Variants of a helical minibinder against a DksA C4-type domain protein from Deinococcus

The most distinctive residue at this site is a tryptophan held in a loop of the target, a broad aromatic surface with other nonpolar side chains around it. The target is a DksA C4-type domain-containing protein from Deinococcus, and the binder is a minibinder of 91 residues that lays three helices against it. Structures and outcomes alike were computed, by a model judging predicted interfaces, and nothing was measured; whether any of these designs really binds is unknown.

Target sequence: MTSTDEQLLQDFFRIRVIADRAVLEVACLSWEGPHTPITTWETVEELRSGMDAQARARAALEDERWFGVCTLCGERNPNGWLMTLDDECICHRCAERHRQIVF

Starting design: SPAEEIEAMKERIRAELEERAERFRELLDEYREENPEDTEFVERMERNMRKLVEYHREQIDRESSPSRLRIIDMWNKMGFYRLNQAIQARQ

That tryptophan is the target's Trp81. In the starting model, helix 3 of the binder covered it with Ile71, Met74, Trp75 and Met78. Helix 2 lay along the target's loop and strand from Pro34 to Pro37, using Asn48, Lys51, Leu52, Tyr55 and His56. Helix 1 reached the target's C-terminal end, where Arg20 rested on Phe103 and Arg23 on Val102. Each variant below was compared with the current lead, which at first was this starting design.

The first variant changed arginine 20 to tryptophan. It came out far behind in the prediction, so the starting design stayed the lead. Arg20, on helix 1, had lain against the target's Phe103; with tryptophan there, the model could not settle on a reliable pose. One likely reason is the loss of a positive charge close to the target's acidic Glu96.

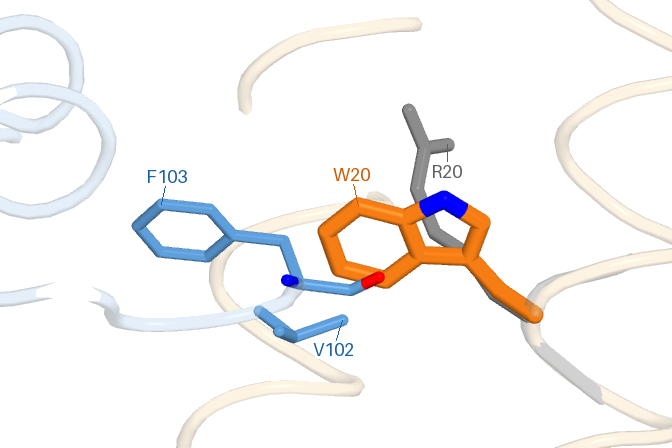
Arginine 20 to tryptophan, laid onto the earlier design's pose, with the old side chain in gray, the new one in orange and the target's Val102 and Phe103 in blue. Throughout, dashed lines are the polar contacts of just the one model drawn; a bond that most other predictions lack is treated as absent in the text.

Next came glycine 79 to isoleucine, on helix 3. Predicted affinity fell by a large margin, and the lead was unchanged. Gly79 had only grazed the target's Trp31, and the variant again gave no dependable pose. Glycine has no side chain, so the added bulk probably had little room here.

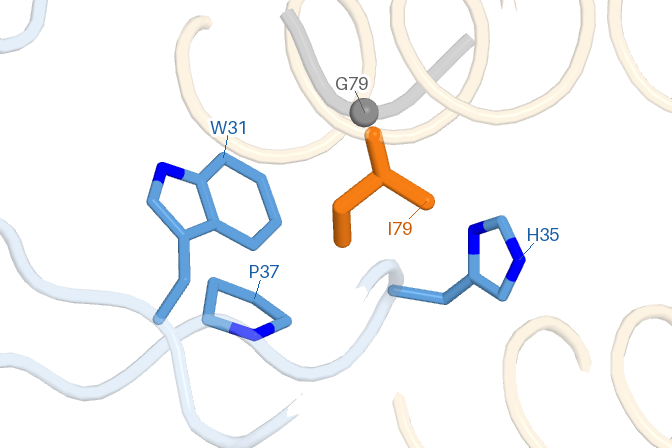
Glycine 79 to isoleucine, with the target's Trp31, His35 and Pro37.

The third variant returned to helix 1 with arginine 20 to leucine. It came out plainly behind, and the starting design was kept. Leucine is smaller than tryptophan and nonpolar, yet the contact with Phe103 could not be modelled reliably with it either. What the two replacements share is the missing positive charge, which may be what this spot needs.

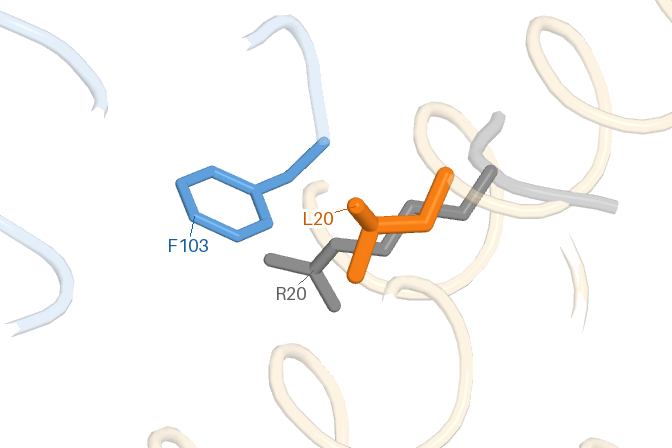
Arginine 20 to leucine, with the target's Phe103.

On helix 2, lysine 51 was changed to phenylalanine. This variant came out far ahead in the prediction and became the current lead. Lys51 had rested on the target's His35; Phe51 sat against Glu32 and Thr36 instead. Its neighbors moved too: Met45 now covered His35, Asn48 exchanged its contact with Pro34 for a hydrogen bond to His35, and Leu52 shifted from His35 to Thr36. Tyr55 lost its hydrogen bond to the backbone of Pro37. A large aromatic ring probably fills this stretch better than a charged chain.

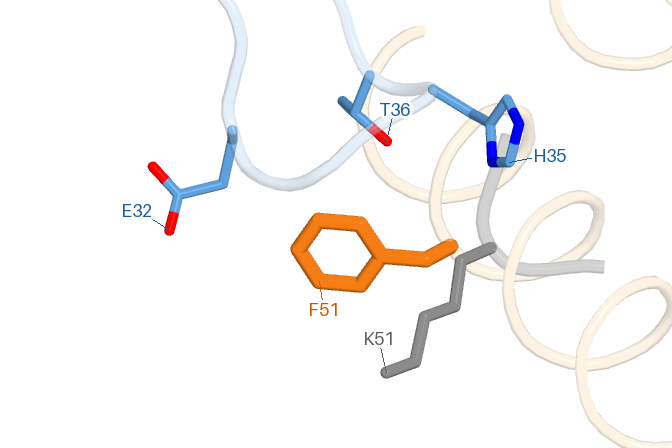
Lysine 51 to phenylalanine, with the target's Glu32, His35 and Thr36.

The same position was then changed from phenylalanine 51 to leucine. Predicted affinity fell sharply, and Phe51 was retained. Leu51 moved back onto His35, as did Leu52, while Met45 and Asn48 lost their contacts with that histidine. Tyr55 gained contact with Pro37 and Ile71 with Trp81, but these did not make up the difference. Since leucine is also nonpolar, the size or aromatic character of phenylalanine seems to matter here.

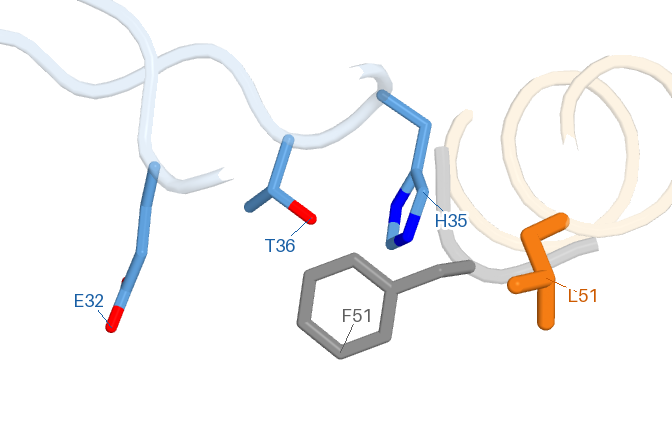
Phenylalanine 51 to leucine, with the target's Glu32, His35 and Thr36.

Arginine 70 to lysine was a change on helix 3 that preserved the positive charge. The variant nevertheless came out far behind, and the lead stood. Arg70 had formed a salt bridge with the target's Asp11, whereas Lys70 hardly reached it; Met45 also came away from His35. Charge alone was apparently not enough, perhaps because arginine's larger charged group suits this partner better.

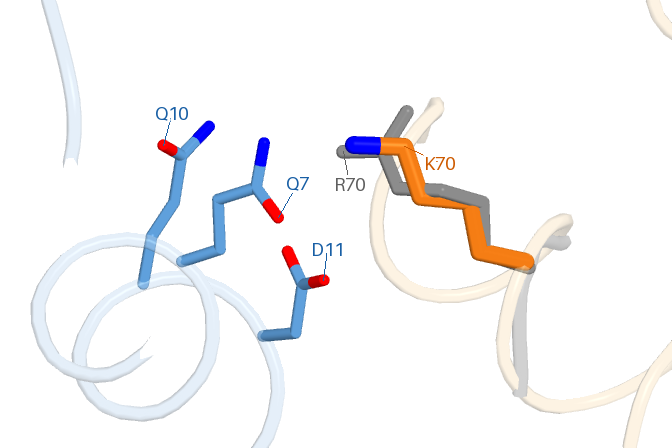
Arginine 70 to lysine, with the target's Gln7, Gln10 and Asp11.

Further along helix 3, lysine 77 was changed to isoleucine. The prediction put it far behind the current lead, which was kept. Lys77 had lain against Phe103, and Ile77 touched more of the target: His92, Arg93 and Phe103. But the whole pose shifted. Arg20 gained a salt bridge with Glu96, while Arg23 lost its hydrogen bond to the backbone of Phe103 and Asn48 lost the one to His35. Isoleucine brings no charge to a neighborhood that includes Glu96, which may be part of the cost.

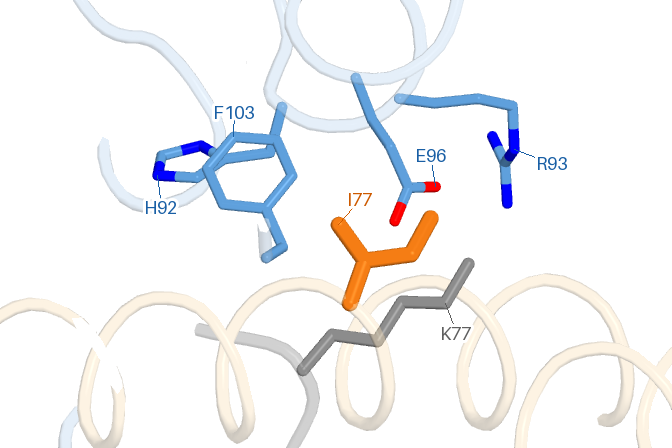
Lysine 77 to isoleucine, with the target's His92, Arg93, Glu96 and Phe103.

Methionine 74 to phenylalanine put a ring beside the target's Trp81. Predicted affinity fell by a wide margin, and methionine stayed. Both side chains touched Trp81 and His92, so the direct contacts do not explain the result. Elsewhere, Leu52 lost Thr36 and Ser67 lost a hydrogen bond to Asp11. Phenylalanine is more rigid than methionine and may have fitted less easily.

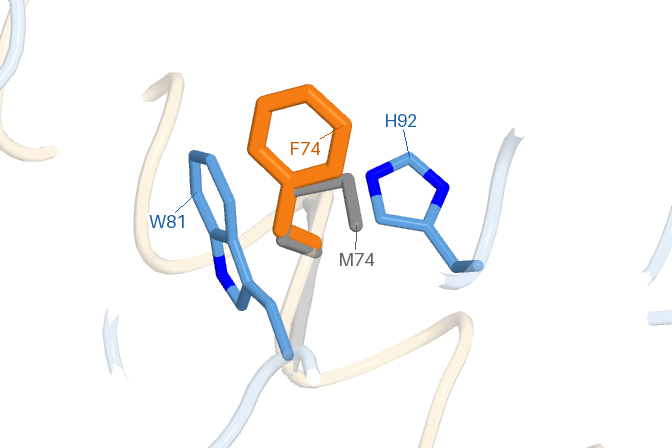
Methionine 74 to phenylalanine, with the target's Trp81 and His92.

Tyrosine 81 to isoleucine, near the end of helix 3, came out level with the current lead, so tyrosine was retained. Tyr81 had touched the target's Met83, Ile101 and Phe103; Ile81 touched His92 and Phe103. Lys77 gained contact with Trp81 and Met78 with His92, but Arg20 and Arg23 lost their contacts at Phe103 and Val102. The gains and losses may roughly have cancelled.

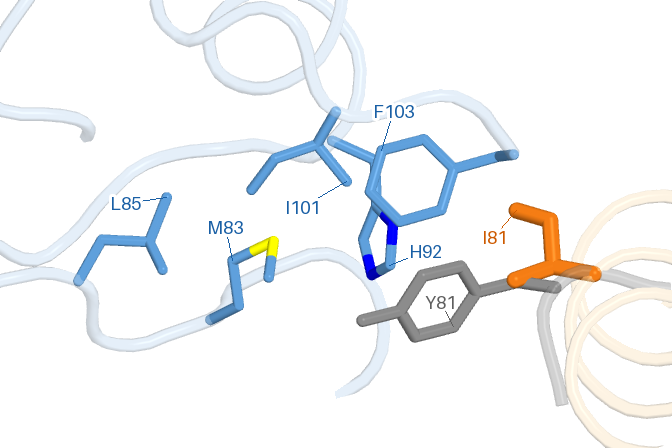
Tyrosine 81 to isoleucine, with the target's Met83, Leu85, His92, Ile101 and Phe103.

Proline 66 to isoleucine fell at the beginning of helix 3. It came out far behind, and the lead was unchanged. Neither residue held a lasting contact with the target, so the interface offers no explanation. The effect may lie in the binder's own fold, since proline restricts the backbone and isoleucine does so much less.

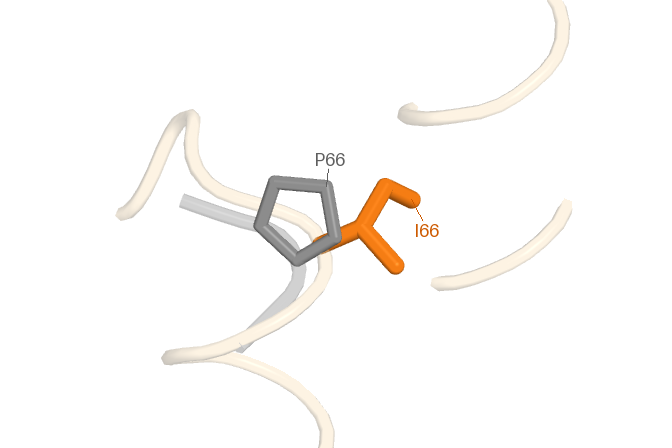
Proline 66 to isoleucine, with no target residue close enough to be drawn.

Isoleucine 71 to leucine was a subtle change, between side chains of equal size but different shape. The variant came out behind, and isoleucine was kept. In the current lead Ile71 rested on the target's Phe12, and Leu71 did the same. Lys77 even gained a salt bridge with Glu96. The contacts do not account for the drop; a poorer fit of the side chain's shape is possible.

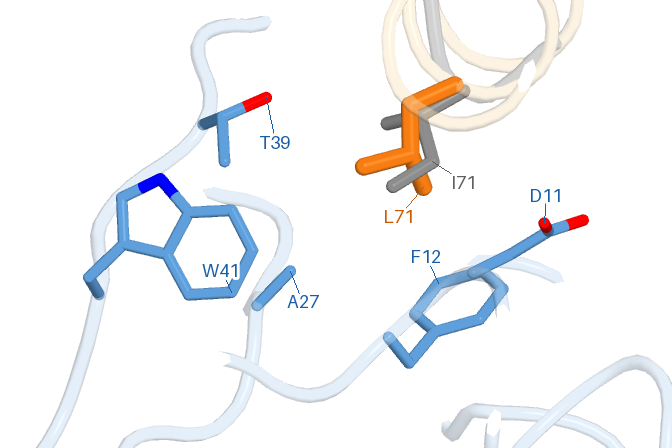
Isoleucine 71 to leucine, with the target's Asp11, Phe12, Ala27, Thr39 and Trp41.

Glycine 79 was changed again, this time to methionine. Predicted affinity fell heavily, and glycine remained. The pose could be modelled, but Met79 only skimmed Trp31, His35 and Pro37, much as the glycine had. Asn48 lost its hydrogen bond to His35, and Tyr55 lost Thr36 and Ile38, despite a new hydrogen bond from Arg20 to the backbone of Phe103. As with isoleucine, added bulk seems to have bought little here.

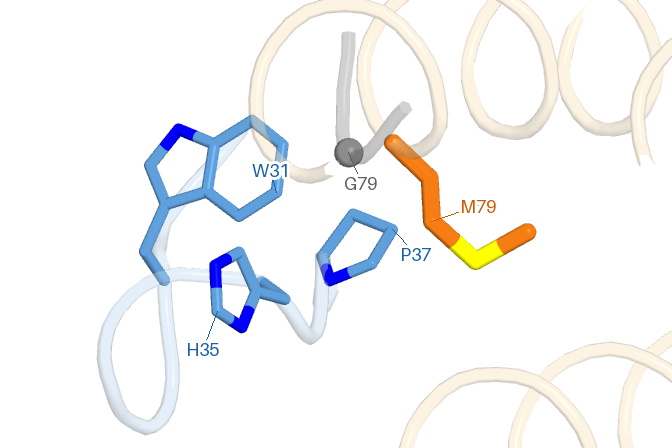
Glycine 79 to methionine, with the target's Trp31, His35 and Pro37.

Arginine 68 to leucine, also on helix 3, came out plainly ahead and became the current lead, joining Phe51. Both the old and the new side chain lay against the target's Trp41, and Leu52 moved from Thr36 to Pro37. Leucine, being nonpolar, probably suits the tryptophan's surface better than a charged arginine does.

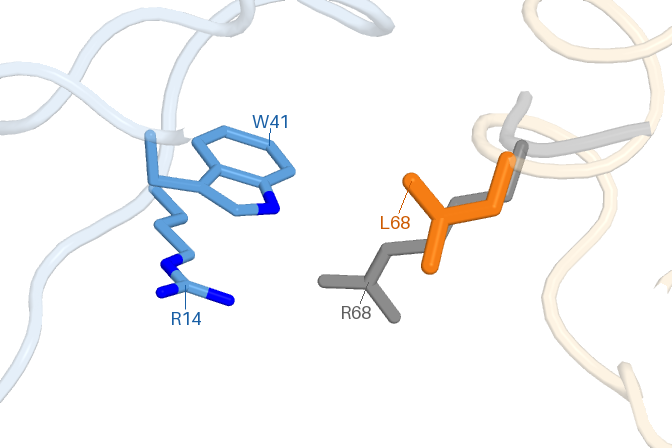
Arginine 68 to leucine, with the target's Arg14 and Trp41.

Arginine 82 to glutamine shortened a side chain near the end of helix 3 and removed its charge. The variant came out behind, leaving the lead as it was. Arg82 had rested on Trp31 and made a hydrogen bond to the backbone of Pro34. Gln82 still touched Trp31 but lost that bond, a plausible reason for the fall.

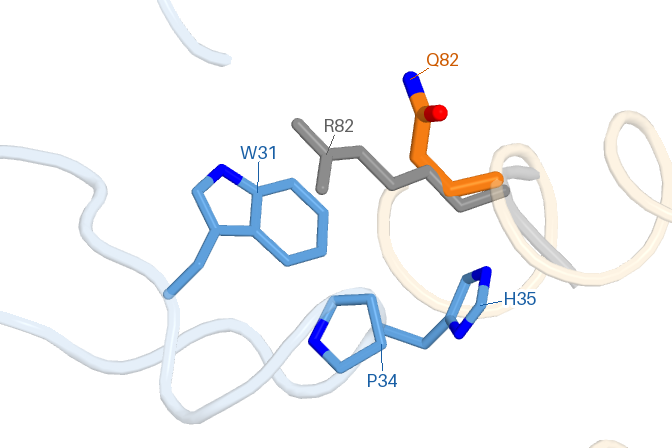
Arginine 82 to glutamine, with the target's Trp31, Pro34 and His35.

Methionine 74 was next changed to histidine. Predicted affinity fell, and methionine was kept. Met74 had touched both Phe12 and Trp81; His74 held only Trp81. Arg23 also left Val102, and Met78 left Trp81. Histidine is more polar and less flexible than methionine, which probably counts against it between two aromatic residues.

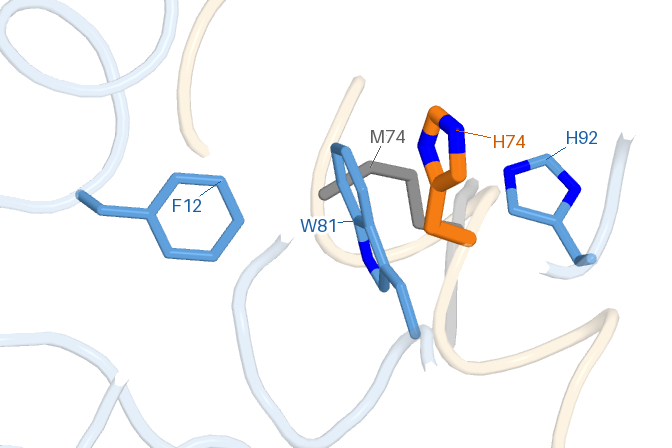
Methionine 74 to histidine, with the target's Phe12, Trp81 and His92.

One turn along the helix, methionine 78 was changed to isoleucine. The result was about even, and methionine stayed in the lead. Met78 had touched Trp81 and Met83; Ile78 kept Trp81 and exchanged Met83 for Trp31. Trp75 gained Ile38, while Arg23 lost Val102 and Asn84 lost a hydrogen bond to that residue's backbone. One nonpolar side chain seems to have stood in for another.

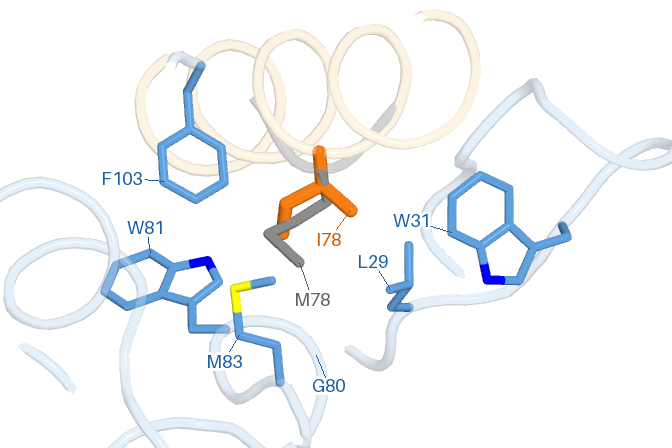
Methionine 78 to isoleucine, with the target's Leu29, Trp31, Gly80, Trp81, Met83 and Phe103.

Tryptophan 75 to arginine altered the middle of helix 3. The variant came out plainly ahead in the prediction and took over as the current lead. Trp75 had covered Phe12, Leu29, Pro37, Thr39, Gly80 and Trp81, with a hydrogen bond to Thr39. Arg75 touched only Leu29, Pro37 and Ile38, but it kept the bond to Thr39 and added one to the backbone of Pro37. Lys77 gained a salt bridge with Glu96, and Met78 gained Trp31. The extra hydrogen bonding probably helped offset the lost aromatic contact.

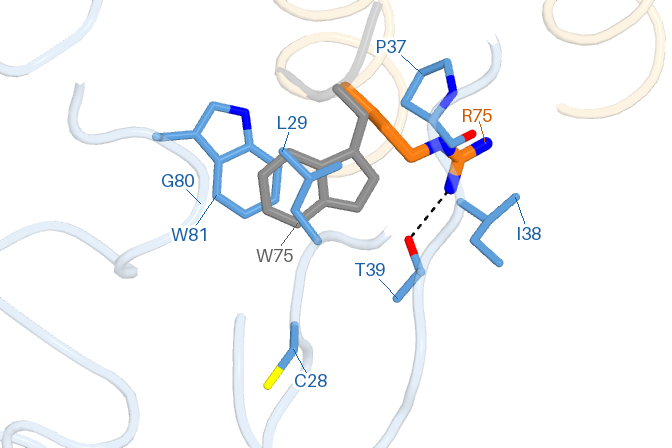
Tryptophan 75 to arginine, with the target's Cys28, Leu29, Pro37, Ile38, Thr39, Gly80 and Trp81.

With Arg75 in place, methionine 78 to isoleucine was tried once more. This time it came out behind, and methionine was kept. Met78 now touched Leu29, Trp31, Trp81 and Met83, and Ile78 held only Trp31. Met74 lost Phe12 and its own backbone's hydrogen bond to Trp81, and Lys77 lost one to His92. Methionine's longer, more flexible chain may matter more now that Trp75 no longer covers Trp81.

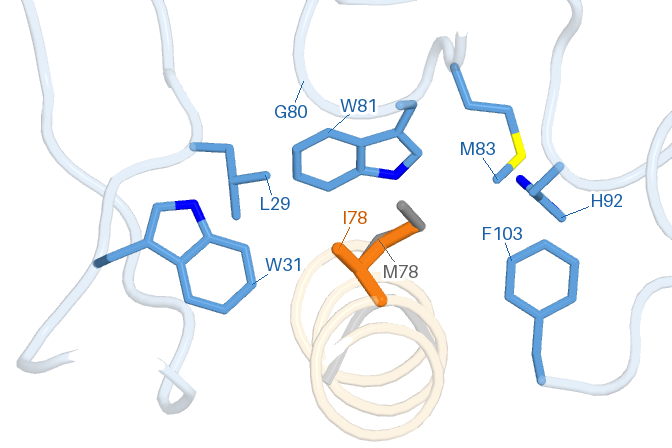
Methionine 78 to isoleucine beside Arg75, with the target's Leu29, Trp31, Gly80, Trp81, Met83, His92 and Phe103.

The overall best was therefore the variant carrying Phe51, Leu68 and Arg75, which came out far ahead of the starting design in the prediction.

Final design: SPAEEIEAMKERIRAELEERAERFRELLDEYREENPEDTEFVERMERNMRFLVEYHREQIDRESSPSLLRIIDMRNKMGFYRLNQAIQARQ

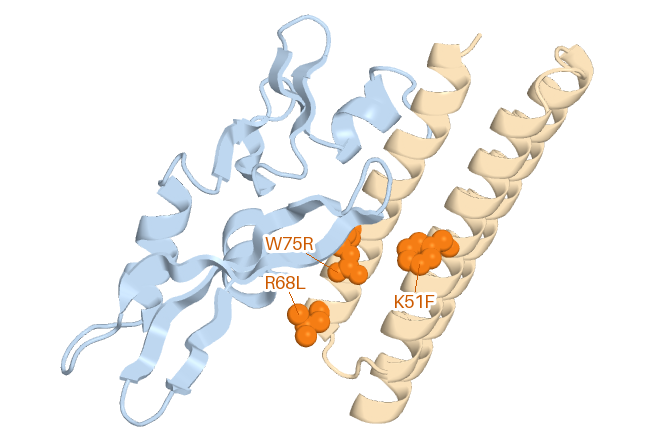
The whole final complex, target in pale blue and binder in pale orange, with the side chains that differ from the start, at 51, 68 and 75, as orange spheres.

The predictions favor a binder that meets this target with nonpolar side chains in the middle and well-placed positive charges around them. Around Trp81 and Phe12, they favor methionine at 74, where both phenylalanine and histidine fell behind, and isoleucine at 71. Methionine at 78 is the safer choice, though isoleucine matched it while Trp75 was present. Beside Thr36, position 51 wants a large aromatic side chain; lysine and leucine both did worse. Leucine at 68 suits Trp41.

Positive side chains belong at 70, facing Asp11, where arginine was preferred even to lysine; at 77, near His92 and Glu96; at 20, beside Phe103; and at 82, where arginine reaches the backbone of Pro34. Arginine at 75 was favored over tryptophan, with hydrogen bonds to Thr39 and the backbone of Pro37. Position 81 looks more tolerant, since isoleucine equalled tyrosine in the one background tested.

What to avoid is bulk at Gly79, loss of charge at 20 or 77, and replacing Pro66 with isoleucine, even though that proline does not touch the target. More contacts did not always mean a better prediction, so a new side chain should be judged by what its neighbors lose as well as by what it gains.